# Mutating a minibinder against ribosomal protein uS10

Our target is small ribosomal subunit protein uS10, from Protostomia.

Target sequence: MASISDKPEKPSEAQENKIRVKMTSQNVQSLEKVSSDLIEAAHKIGIAIKGPARLPTKTLRITTRKTPCGEGSKTWDHFQMRIHKRVLNMLCPANMIKEITHIYISPDVNVEVTML

Starting binder sequence: GSALLKKLLKIFGRYQRKLAKENPFTKEDLEENKQNAIKAFKEFFKDDPDEDVSDAEIERYLRRLFAYIAAGDDGFEELLDDD

Predicted complex (target, then binder):
């Protein structure tokens, strides 16, 4: 009621924003722990949250030389990483994002926050 | 959005450094590995609506990474941390 009705309004009534949290990792266990911890934090604050959505795993494959070049047979290695992905959607004021993200995030988990 | 790119590059860089230390590569071998890596990273990020990573960004980082590896310089990890 921005209408700012003629009475002084509390400035703490921030607009709610749609927030998308994308999490990726090679380690499924770390990814699920961070996801669970974020959901718990959101529940403690009373934020509406949807998820986790478990997106398809993407694989990075790179064929590399394994042995020095020169005479003789070439030897190749197949480097591979499997990247797991989870998405959470939240509806909360922007000022509450910092409180949610105060959790410990394992170094092997990448977290990206996007405001929609 | 290049945070995921940098994390993947760090892991791949450690792998390449290990190979280079165990079996020193010629410039031609490293160039081939670099081109294969560029192709694979471009394919991995191609048409991904969740990641905003350009081909130019991928090429720039891999070029710098392999320059460090060719020099036997472990400093590529700091390159990927600061950005």
């Amino acid at each position: 009621m921005a209408s700012i009705s003629d009475k002084p309004e509390k400035p703490s009534e921030a607009q709610e924003n749609k927030i998308r949290v994308k999490m990726t990792s090679q380690n499924v266990q770390s990814l699920e722990k961070v996801s669970s911890d974020l959901i718990e934090a959101a529940h403690k604050i009373g934020i509406a949250i949807k998820g986790p959505a478990r997106l398809p795993t993407k694989t990075l494959r790179i064929t590399t030389r394994k042995t020095p070049c020169g005479e003789g047979s070439k030897t190749w290695d197949h480097f591979q990483m499997r990247i797991h992905k989870r998405v959470l959607n939240m509806l909360c004021p922007a000022n509450m994002i910092k409180e949610i993200t105060h959790i410990y995030i394992s170094p092997d988990v990448n977290v990206e926050v996007t405001m929609l | 959005g290049s945070a995921l790119l940098k994390k993947l590059l760090k892991i791949f860089g450690r792998y390449q450094r290990k190979l280079a230390k165990e079996n020193p590569f010629t410039k031609e071998d490293l160039e081939e590995n670099k081109q294969n890596a560029i192709k694979a990273f471009k394919e991995f990020f191609k048409d991904d609506p969740d990641e905003d990573v350009s081909d130019a960004e991928i090429e720039r980082y891999l070029r710098r990474l392999f320059a460090y590896i060719a020099a036997g310089d472990d400093g590529f990890e700091e390159l990927l941390d600061d950005d």

Every structure and every effect on binding here is a computed prediction, presumably a reasonable guess, but never a measurement.

## F25M and F44T

We begin by evaluating F25M with F44T, and the result is predicted to bind more loosely than the start, which remains our working design. In the binder's second helix, F44 lies across target K58, T59, L60 and I83. Threonine keeps the backbone hydrogen bond but reaches only K58. In the loop between the helices, M25 holds target K66 and lets go of T67. I suspect the uncovered hydrophobic surface at L60 and I83, though the mutations come together.

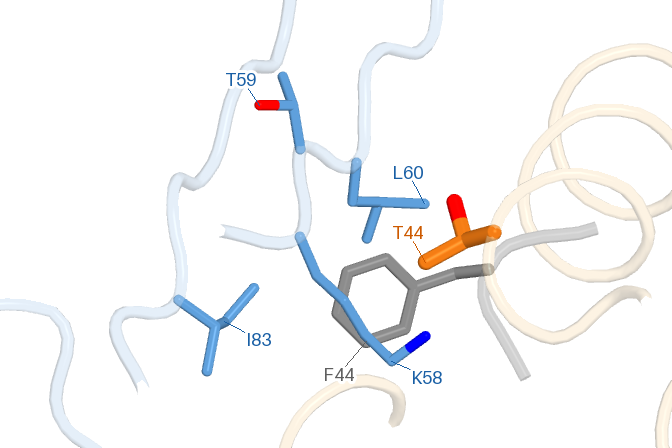
F44T beside target K58, T59, L60 and I83, with the old side chain gray, the new one orange and the target's residues blue. Dashes in these pictures mark polar contacts in a single prediction; the discussion ignores those that don't recur across predictions.

## F12I and A40Y

The outcome of F12I with A40Y is a predicted loss of binding. In the first helix, I12 keeps target I62 and F79 but trades T64 for M81. In the second, Y40 extends beyond target I62 to R61 and T63. Meanwhile, binder A37 leaves I62, and binder Q16 replaces Y15 as hydrogen-bond partner to T64. Perhaps the lost ring or the added bulk spoils the fit around I62.

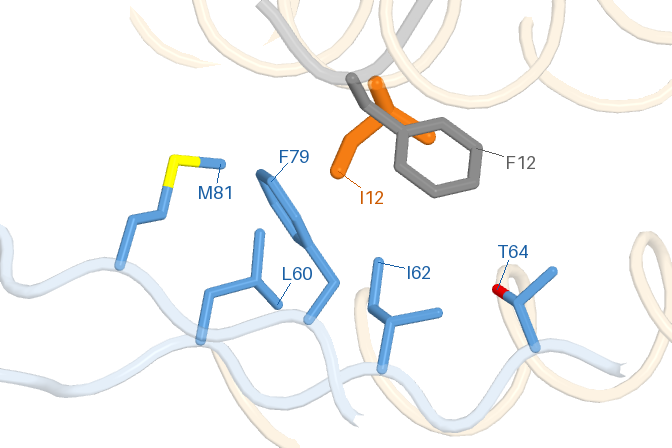
F12I among target L60, I62, T64, F79 and M81.

## L8A and A37V

Note next the L8A, A37V variant, which is expected to bind less tightly than the working design. Binder L8, in the first helix, rests against target M81 and I83, while alanine reaches only M81. V37 still meets target I62, but nearby, binder N36 loses its hydrogen bond to the T63 backbone. An underfilled hydrophobic patch and a crowded second helix are both plausible causes.

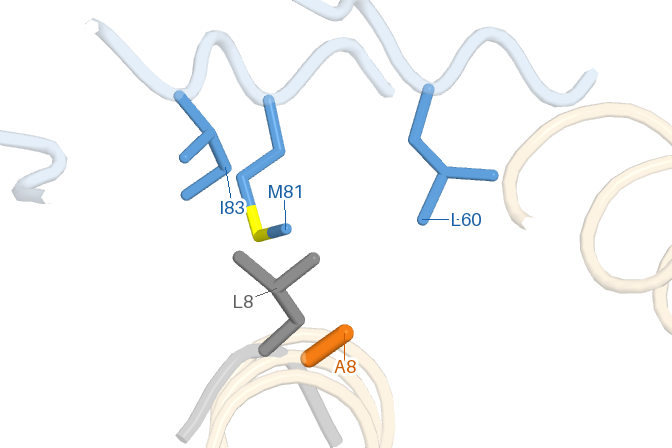
L8A with target L60, M81 and I83.

## L8I and I11N

If I had to sum up L8I with I11N in a word, the prediction would be neutral. Both first-helix positions still touch target M81, even with a polar asparagine at 11. I8 gives up target I83, which binder L4 picks up. So direct contact between position 8 and I83 looks dispensable, at least with a sizeable hydrophobic residue there. We keep the working design.

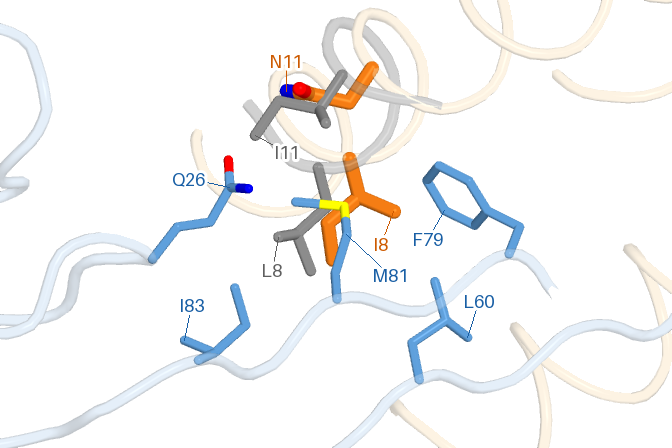
L8I and I11N near target L60, F79, M81 and I83.

## Q16I and F25L

Let me flag Q16I with F25L as probably indistinguishable from the working design in predicted binding. Position 16, in the first helix, only grazes target T64 either way. L25 keeps target K66 and drops T67, just as methionine did. That makes F44T the likelier culprit in our first variant.

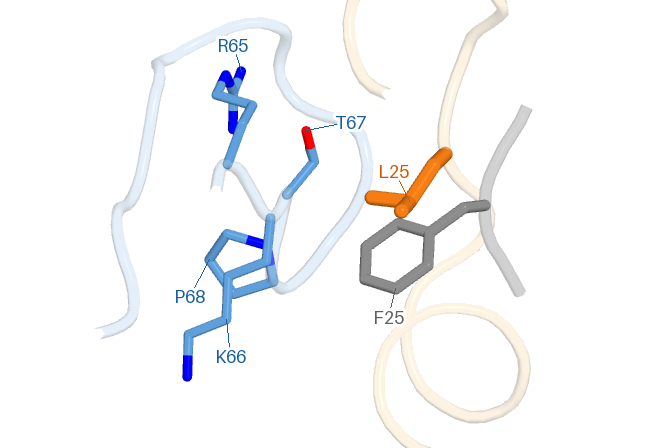
F25L alongside target R65, K66, T67 and P68.

## L8Y and F44L

Now it is L8Y with F44L under evaluation, and the model makes this binder about as tight as the working design. Y8 covers target M81 and I83, as leucine does. L44 loses target T59 but retains K58, L60 and I83. I infer that both sites want hydrophobic bulk and can take it with or without a ring.

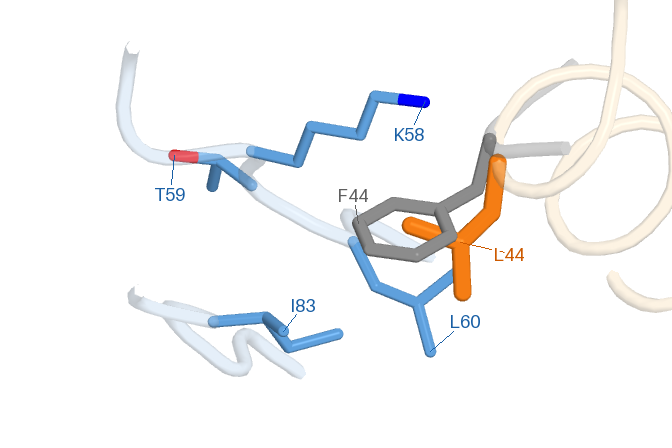
F44L against target K58, T59, L60 and I83.

## K7R and F25L

From K7R with F25L we get no real change in predicted binding. In the first helix, K7 leans on target N110, whereas arginine donates a hydrogen bond to the backbone of P107, with no apparent benefit. L25 touches both target K66 and T67 this time, so again the loop seems to manage without its ring.

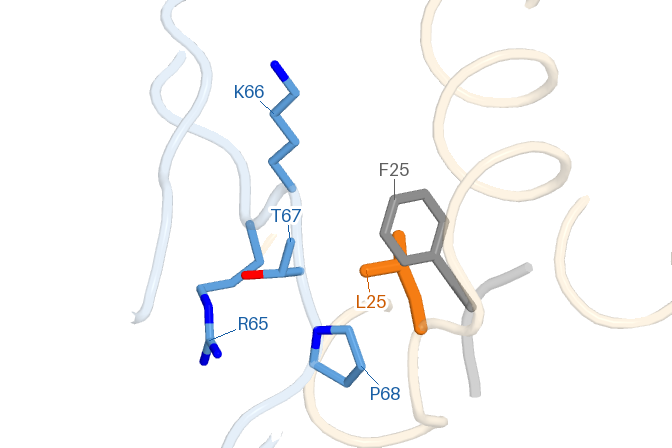
F25L next to target R65, K66, T67 and P68.

## N33Q and A37L

The N33Q, A37L variant is predicted to bind far less tightly than the working design. Yet the contacts of these second-helix residues change little. Q33 keeps target T64 and the hydrogen bond to the R65 backbone, losing only its packing against R65. L37 still meets target I62, and binder Y15 loses its packing against D77. Longer side chains may crowd a close fit, but the contacts don't explain so large a drop.

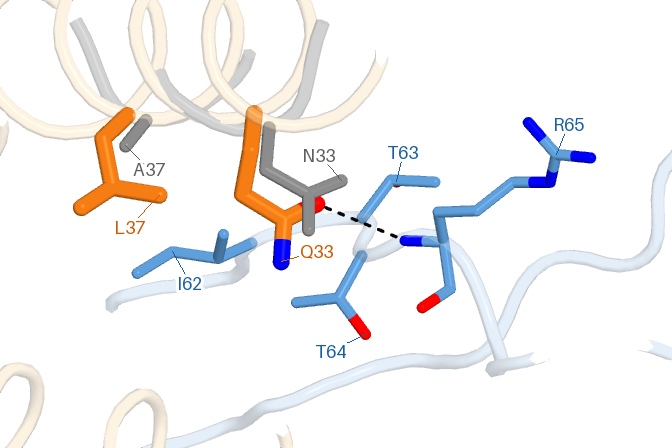
N33Q and A37L facing target I62, T63, T64 and R65.

## L19Q and D50N

For L19Q with D50N, my one-word summary of the prediction is neutral. Q19, in the first helix, hydrogen-bonds to target D77, where leucine only brushed T64 and R65. In the loop after the second helix, uncharged N50 loses the salt bridge to target K85 and a backbone hydrogen bond to K22. Binder D48 now pairs with K85, so neighboring acids may stand in for one another.

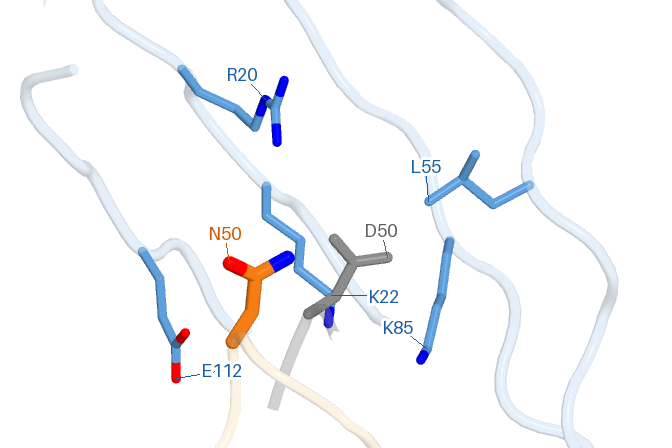
D50N near target R20, K22, K85 and E112.

## Y15W and F25W

I'd flag Y15W with F25W as probably looser than the working design, going by the model. In the first helix, Y15 hydrogen-bonds to target T64 and D77. Tryptophan adds contact with H78 but has no hydroxyl, and both bonds go. W25 shifts from target K66 and T67 to T64 and the R65 backbone. Either the missing bonds or the bulkier rings could be responsible.

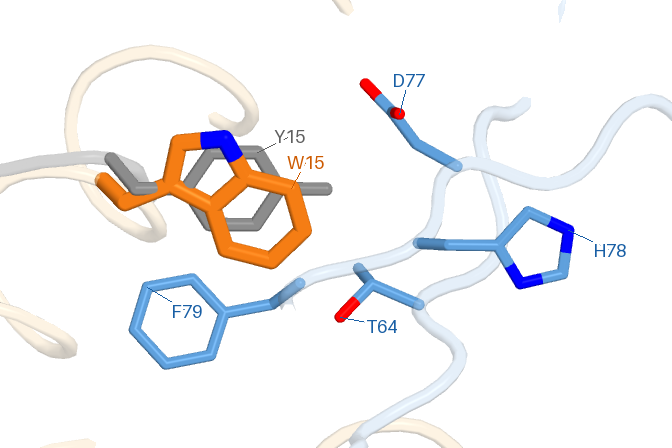
Y15W with target T64, D77, H78 and F79.

## F12Y and T26S

Here we evaluate F12Y with T26S, and the binder is expected to be as tight as the working design. Y12 keeps its ring against target I62 and F79. Its hydroxyl bonds to target T64 while binder Y15 loses that bond, so this looks like an even exchange. Loop position 26 has no steady contact with the target as either residue.

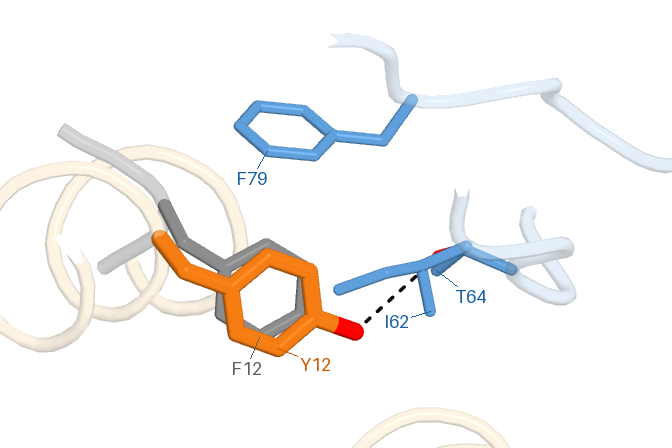
F12Y beside target I62, T64 and F79.

## L8S and N36D

The modelled outcome of L8S with N36D is weaker binding. Small, polar S8 touches only target M81, and as with alanine, binder L4 moving onto I83 does not rescue the variant. In the second helix, N36 hydrogen-bonds to the backbone of target T63. Aspartate, which lacks the amide donor, loses that bond. Both changes plausibly hurt.

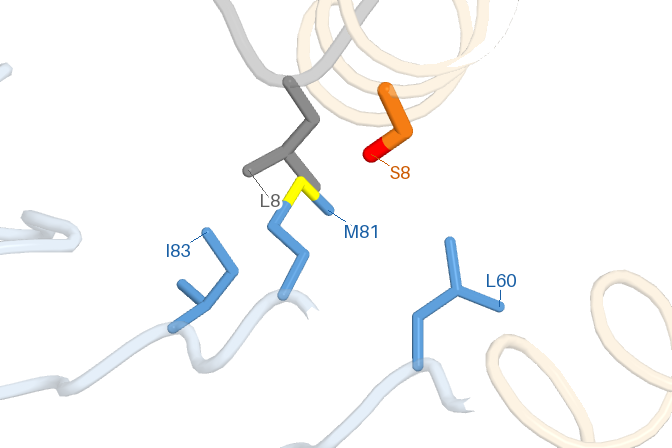
L8S near target L60, M81 and I83.

## K7T and L8M

Note now the K7T, L8M variant, predicted to bind more tightly than the working design. T7 hydrogen-bonds to target N110, where lysine simply rested. M8 keeps target M81 and I83 and also reaches L60, perhaps because its flexible chain follows the hydrophobic surface better. Binder L4 settles against target T24 and I83, and binder D48 pairs with K85. We can't divide the credit, and both mutations go forward into a new working design.

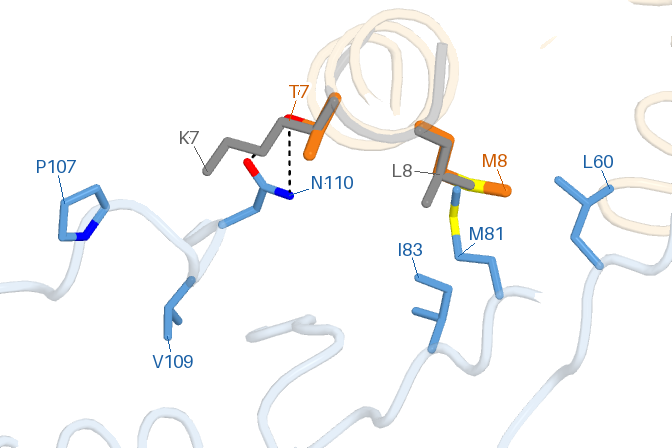
K7T and L8M with target L60, M81, I83, P107, V109 and N110.

## A3S and P24G

In a word, A3S with P24G is predicted to be neutral. At the start of the first helix, S3 hydrogen-bonds to target E112, which alanine hardly reaches. Loop position 24 stays clear of the target, but binder D29 loses its salt bridge to R65. The effects may cancel, or both may be small. Neither mutation is kept.

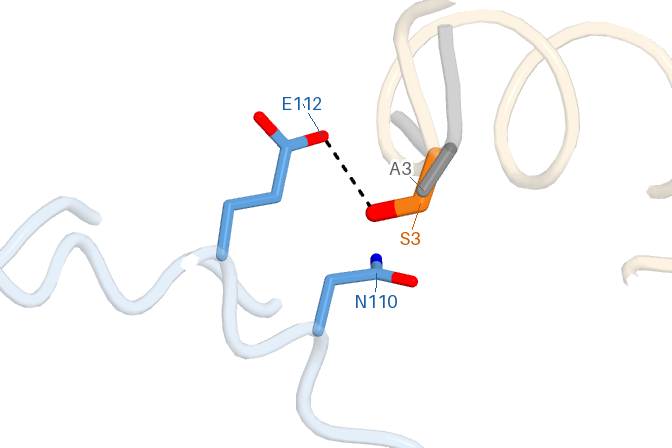
A3S next to target N110 and E112.

## N23Y and F44Y

I'll flag N23Y with F44Y as probably no different from the working design in computed binding. In the loop, Y23 makes firmer contact with target T67. Y44 preserves all of phenylalanine's contacts, although binder L4 and M8 come off target I83. The added hydroxyl seems to be tolerated.

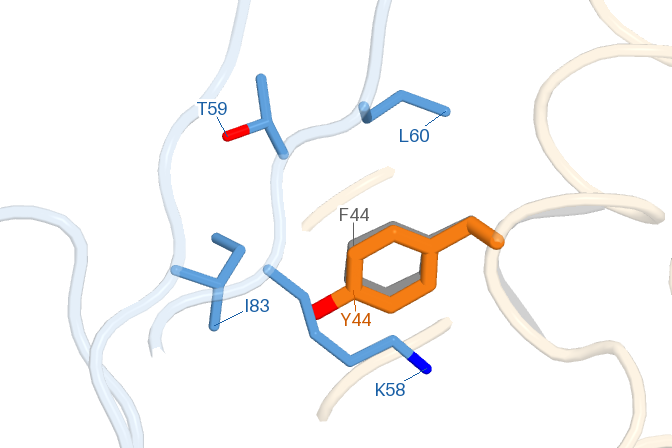
F44Y across target K58, T59, L60 and I83.

## N33D and F44Y

This time it is N33D with F44Y being evaluated, and the prediction is a far looser binder. The model cannot place it reliably, so we have no new contacts to read. Since F44Y was just tolerated, suspicion falls on N33D. Asparagine sits against target T64 and hydrogen-bonds to the R65 backbone. Aspartate may be unable to replace that bond, and its charge may be unwelcome so close to the target.

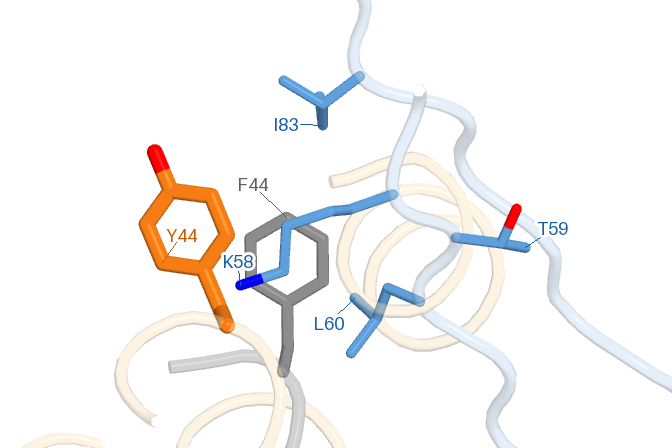
F44Y laid onto the earlier design's pose, with target K58, T59, L60 and I83.

## G1Y and N36I

What comes of G1Y with N36I is a large predicted loss of binding. Y1, at the binder's tip, finds no lasting contact. I36 cannot make the side-chain hydrogen bond to the target T63 backbone. Binder E32 also leaves target W76, and A37 leaves I62, exactly as in the N36D variant. That repetition suggests N36 helps seat the second helix.

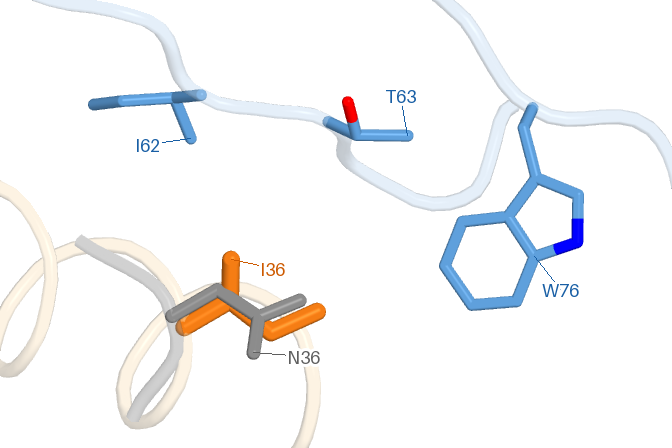
N36I near target I62, T63 and W76.

## A3S and T7F

Note the A3S, T7F variant, which is expected to bind more tightly than the working design. F7 gives up threonine's hydrogen bond but spreads its ring over target S25, D108, V109 and N110. S3 now supplies a hydrogen bond to N110 and rests against E112. Because A3S brought no gain earlier, the ring's broad contact is the likelier cause, though the pair may cooperate. Both mutations are kept.

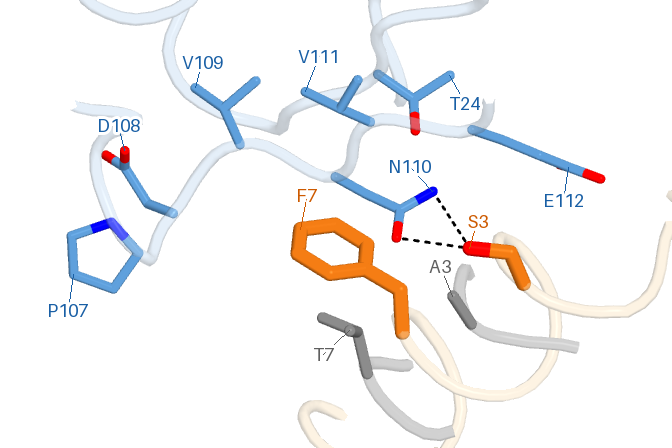
A3S and T7F with target T24, P107, D108, V109, N110 and E112.

## What uS10 wants from a binder

The best design overall carries A3S, K7F and L8M. It is predicted to bind far better than the start, with a confidently modelled interface.

Final binder sequence: GSSLLKFMLKIFGRYQRKLAKENPFTKEDLEENKQNAIKAFKEFFKDDPDEDVSDAEIERYLRRLFAYIAAGDDGFEELLDDD

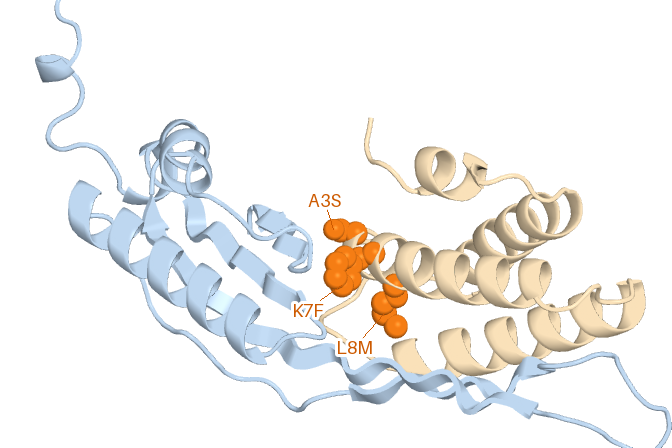
The whole final complex, with the target pale blue, the binder pale orange and the side chains that differ from the start as orange spheres.

The predictions favor hydrophobic cover for the target's strands at L60, I62, F79, M81 and I83. That means a sizeable side chain at binder position 8, with methionine in the best designs, an aromatic ring at 12, the unchanged F41, and phenylalanine, tyrosine or leucine at 44. They also favor phenylalanine at 7, against target D108 to N110, with serine at 3 alongside.

Along target T63 to R65, the predictions favor precise polar contacts: keep binder N33 and N36 for their hydrogen bonds to the backbone, and Y15 for its reach to T64 and D77. Binder D48, D50 and E51 suit the target's basic R20, K22, K58 and K85, although D50 appears replaceable.

Most mutations were seen only in pairs, so the warnings are inferences. Still, the predictions argue against small residues at 8 or 44, tryptophan at 15 or 25, and enlarging the alanines at 37 and 40. Above all, they favor leaving the asparagines at 33 and 36 in place.